Designing a minibinder for NADPH-dependent 7-cyano-7-deazaguanine reductase

The target is NADPH-dependent 7-cyano-7-deazaguanine reductase: MTGIREGEKELSLLGSKTEYRNDYAPEVLEAFTNKHQENDYWVRFNCPEFTSLCPITGQPDFATIYINYIPDVKMVESKSLKLYLFSFRNHGAFHEDCVNIIMKDLIALMQPRYIEVWGDFTPRGGISIVPFCNYGKPGSRYELLAEKRMETHH

The starting binder has 66 residues: QESPMSAWLRSLANSVFNGDEDGFGGVLDDDEFRAYIIEVLDYVSQSDDPRDRDLARRLRAALLAQ

Every structure and effect described here comes from computational prediction, not measurement.

In this binder, S11H and F33Q together sharply reduce predicted binding. Histidine in helix 1 gives up serine's hydrogen bond to the target's E49 and rests against P48 and E49. Glutamine in helix 3 hydrogen-bonds to the target's R89 and R21 backbone, but loses phenylalanine's contact with F86. The new polar bonds may be poor compensation for that aromatic packing.

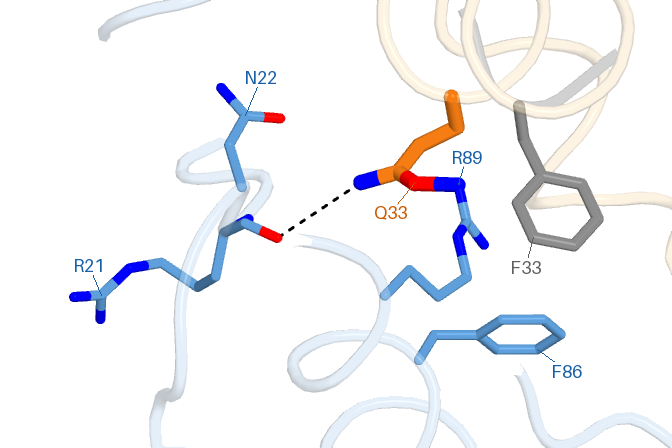
F33Q beside target R21, N22, F86 and R89, with the old side chain gray, the new one orange and target residues blue. Each close-up shows one of several predicted models, with close polar atoms joined by dashes; a bond that most other predictions lack is treated as absent in the text.

The V27A mutant is predicted to bind better than the start. In helix 2, valine lies against the target's F86, whereas alanine meets Y20 and hydrogen-bonds to it through the binder's backbone. A smaller side chain may let the helix settle there. This becomes the best design so far.

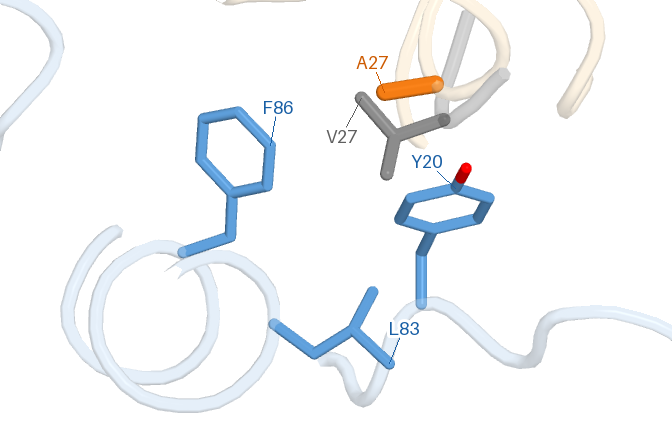
V27A with target Y20, L83 and F86.

When F33Y and Y36W enter helix 3 of that design, predicted binding declines steeply. Tyrosine 33 still touches the target's F86 and R89, but tryptophan 36 lacks the old hydrogen bond to T51, and the binder's F24 loses contact with F86. Two enlarged rings may crowd this patch.

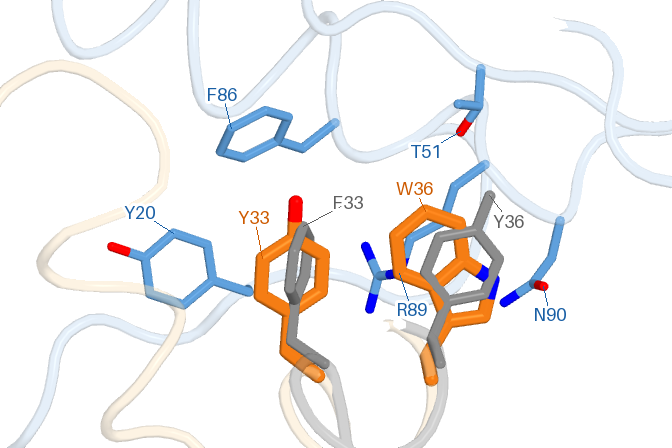
F33Y and Y36W with target T51, F86 and R89.

The complex bearing P4T and W8I is expected to be far looser than with the best design so far. In helix 1, proline nestles among the target's F62, A63 and D120 to T122, while tryptophan covers E49, T51 and F62. The mutant cannot be placed reliably, so lost packing is only a plausible explanation.

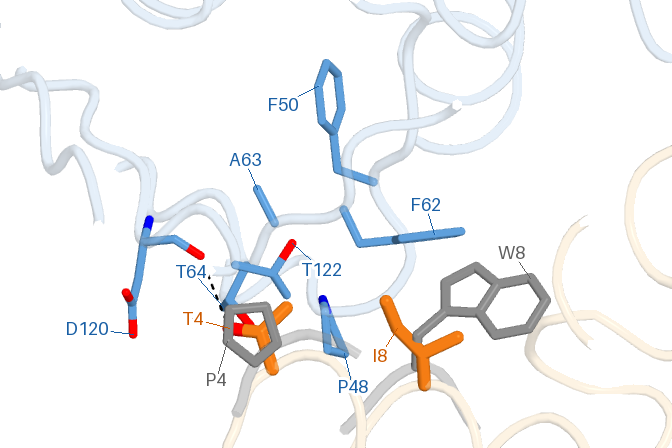
P4T and W8I with target F50, F62, A63 and T122.

On its own, D30E greatly weakens predicted binding. The original loop aspartate touches the target's Y20, and glutamate keeps the charge while adding one carbon. With no trustworthy model of the mutant complex, the contacts cannot explain so large a drop.

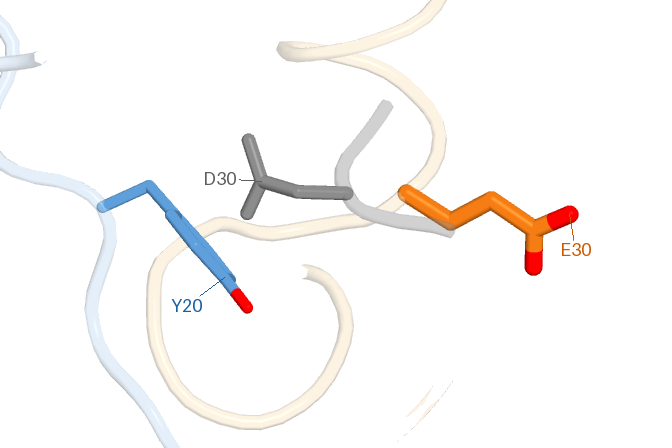
D30E laid onto the earlier design's pose, beside target Y20.

The mutant with A7W and F33D is predicted to bind far worse, and its position on the target is uncertain. Alanine in helix 1 only grazes the target's P48 and T64, so tryptophan may not fit. Aspartate also removes the ring that lies against the target's F86 and R89. Either could be responsible.

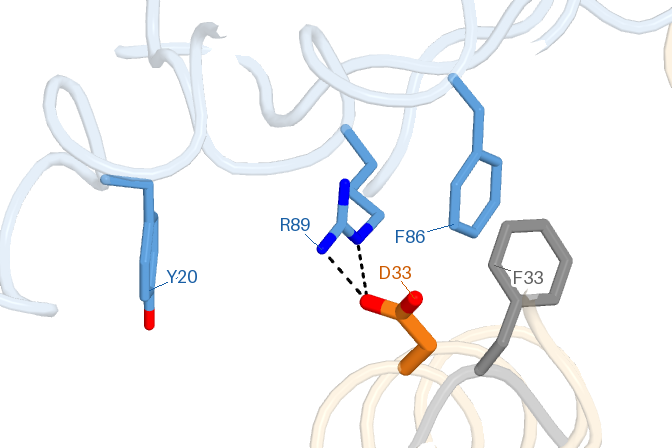
F33D with target Y20, F86 and R89.

When F24Y is introduced, computed binding falls sharply. This helix 2 phenylalanine sits against the target's E49 and F86. An added hydroxyl may lack room or a hydrogen-bond partner, though there is no dependable mutant structure to check.

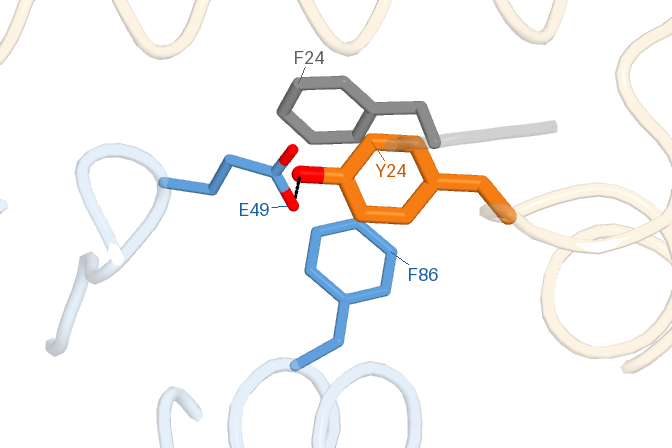
F24Y with target E49 and F86.

The modelled complex with A27Y is likely looser. Tyrosine reaches the target's E19, K82 and F86 but gives up both the packing and the backbone hydrogen bond with Y20. The binder's P4 and F33 also lose target T122 and R89, respectively. As with valine, extra bulk seems to keep this position away from Y20.

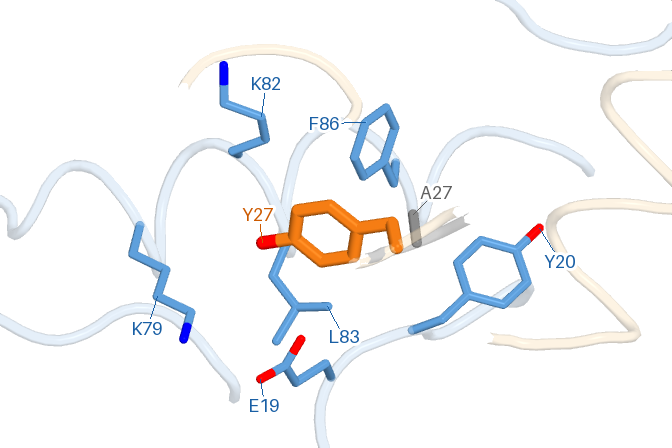
A27Y with target E19, Y20, K82 and F86.

Together, A7K and S11H boost predicted binding. Lysine packs against the target's P48, which alanine only brushed, and histidine trades serine's contacts with E49 for P48 too. The binder's W8 gains a hydrogen bond to the E49 backbone, suggesting a better-seated helix 1. Since histidine is tolerated here, F33Q looks the likelier cause of the first mutant's drop. A7K and S11H join V27A in the best design so far.

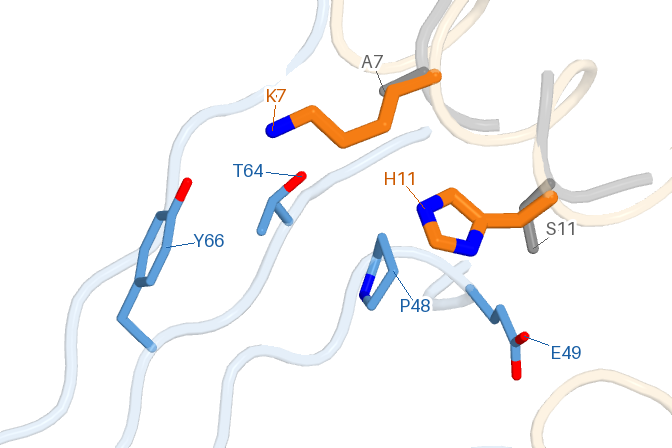
A7K and S11H with target P48, E49, T64 and Y66.

The mutant carrying H11R and A27P is expected to bind far worse, and no clear binding arrangement emerges. The replaced residues touch the target's P48 and Y20, respectively. Proline lacks a backbone NH and may distort helix 2, but arginine could share the blame.

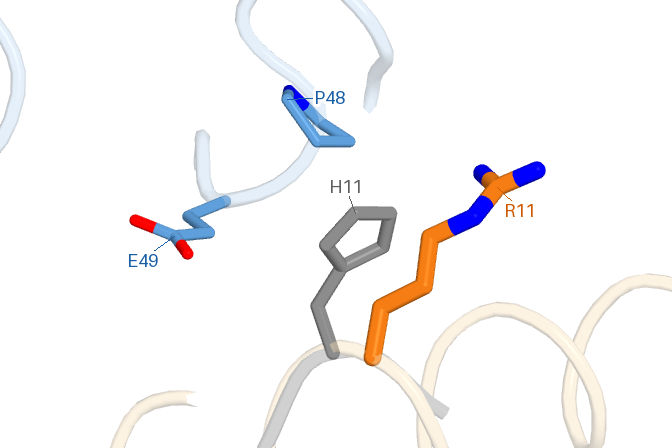
H11R laid onto the earlier design's pose, beside target P48 and E49.

When Y36W alone is added to the best design so far, predicted binding declines. Tryptophan contacts the target's T51, F86 and R89 without tyrosine's hydrogen bond to T51. The binder shifts: its W8 gains target F50, while its P4 gains P123 but leaves F62, A63 and D120. Accommodating the larger ring apparently disturbs helix 1.

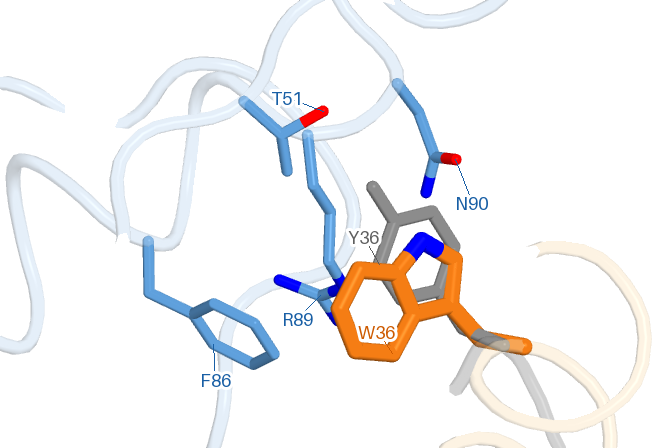
Y36W with target T51, F86, R89 and N90.

With M5Q and H11S, the complex is predicted to be about as tight as before. Glutamine in helix 1 keeps methionine's contact with the target's F62 but loses its backbone hydrogen bond to T122. Serine regains its bond to target E49, and the binder's K7 swaps P48 for a hydrogen bond to target Y66. These exchanges may cancel, and neither mutation is kept.

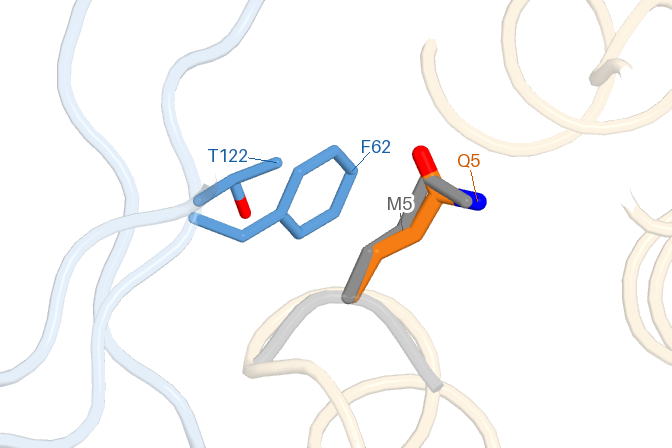
M5Q with target F62 and T122.

In this binder, P4A with G26E leaves predicted binding essentially unchanged. Alanine retains the target's F62, A63 and F121 but not D120 or T122. In helix 2, glutamate replaces a glycine that skims the target's Y20 and forms a salt bridge with K79. The pair is not carried forward.

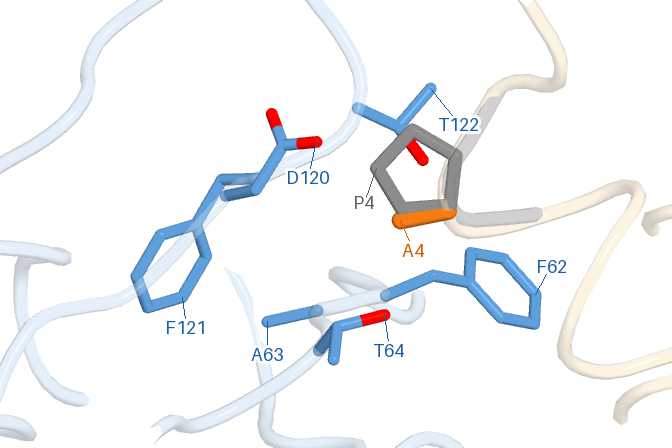
P4A with target F62, A63, D120, F121 and T122.

The G26E single mutant is also predicted to bind about equally, and is set aside. The salt bridge to the target's K79 forms again, while the binder's D22 loses a backbone hydrogen bond to target K82. The bridge seems to bring little net benefit, which suggests P4A costs little.

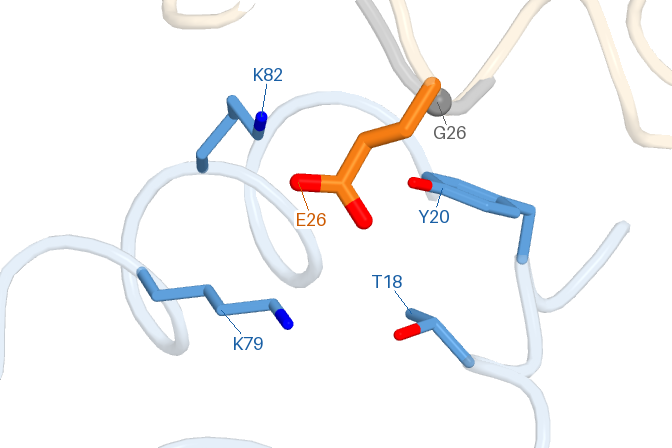
G26E with target T18, Y20, K79 and K82.

When Y43F is introduced into helix 3, computed binding holds steady. Removing the hydroxyl costs a hydrogen bond to the target's R124, but the ring still covers Q59, P60 and F62, so packing appears to be its main job. The design keeps tyrosine.

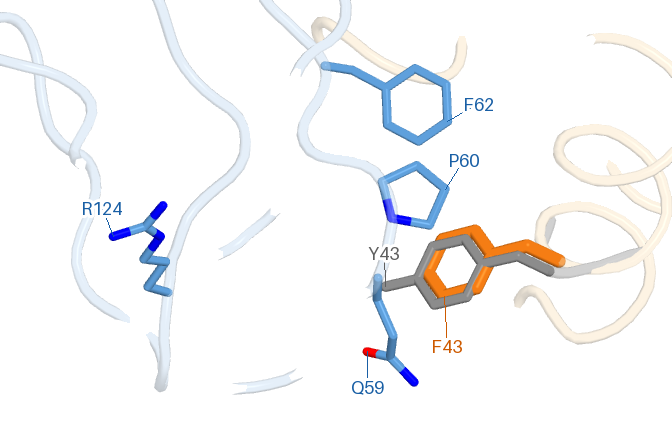
Y43F with target Q59, P60, F62 and R124.

The complex bearing G26Y and F33Y is predicted to be much looser. Tyrosine 26 reaches the target's K79, but tyrosine 33 loses Y20 and R89, keeping only F86. The binder's A27 loses its hydrogen bond to target Y20, and its D30 and F24 lose packing. Both mutants containing F33Y fare badly, hinting that the hydroxyl fits poorly, though it is never tested alone.

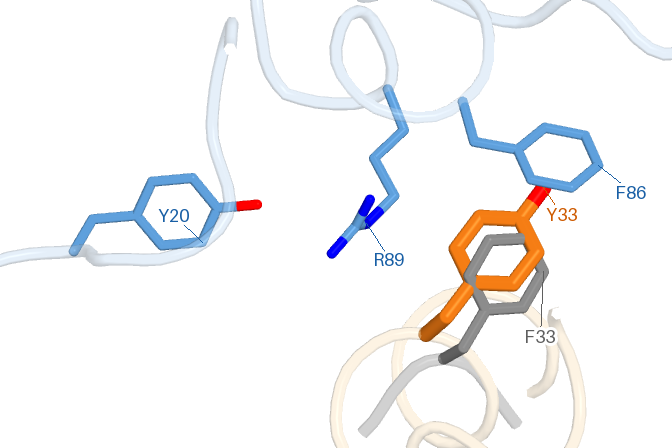
F33Y with target Y20, F86 and R89.

Combining M5R with Y36W boosts predicted binding. Arginine preserves methionine's contact with the target's F62 and its backbone bond to T122, and adds packing against T122. Tryptophan again loses the bond to target T51, but now hydrogen-bonds to N90, while the binder's W8 bonds to T51 instead. Since Y36W alone is unfavorable in the same design, arginine may help the binder accommodate it. Both are kept.

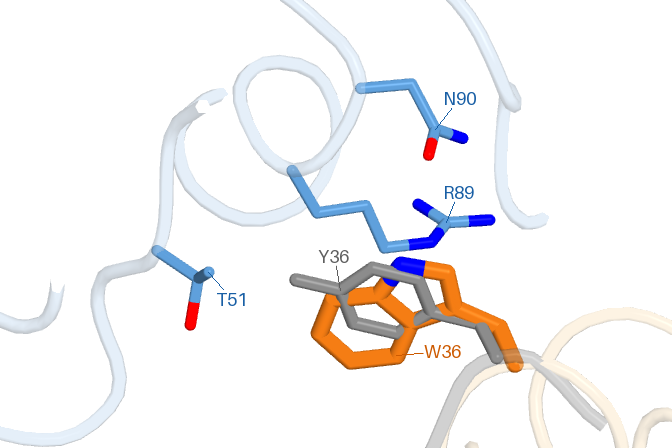
Y36W with target T51, R89 and N90.

The best design overall carries M5R, A7K, S11H, V27A and Y36W, and is predicted to bind far better than the start: QESPRSKWLRHLANSVFNGDEDGFGGALDDDEFRAWIIEVLDYVSQSDDPRDRDLARRLRAALLAQ

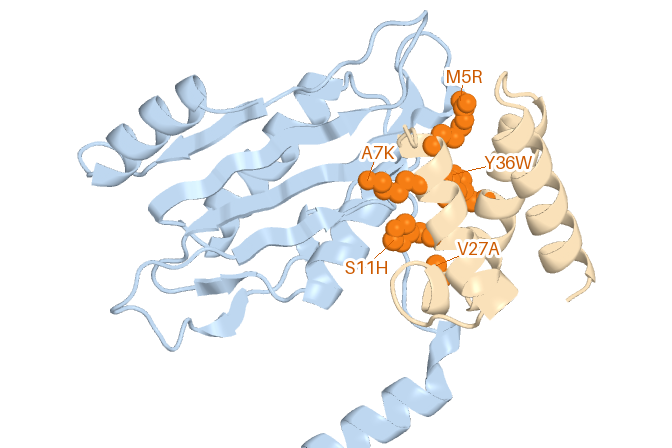
The final complex, with the target pale blue, the binder pale orange and side chains that differ from the start as orange spheres.

The predictions favor a binder that covers two patches. On the target's strands and nearby loops, the binder's W8, V40, Y43 and V44 supply aromatic and nonpolar packing around F62. Binder position 4 accepts compact proline or alanine, and position 43 can do without its hydroxyl. Lysine 7 and histidine 11 are favored as a pair beside the target's P48.

Around the target's Y20, F86 and R89, the predictions favor phenylalanine at binder positions 24 and 33, a small alanine at 27 and aspartate at 30. Position 36 suits an aromatic side chain that makes a hydrogen bond: tyrosine, or tryptophan when paired with arginine 5.

They argue against polar substitutions at 24 or 33, bulk at 27, a longer side chain at 30, and the pairs P4T with W8I and H11R with A27P. An added hydrogen bond or salt bridge does not by itself ensure better predicted binding, especially when existing packing is lost.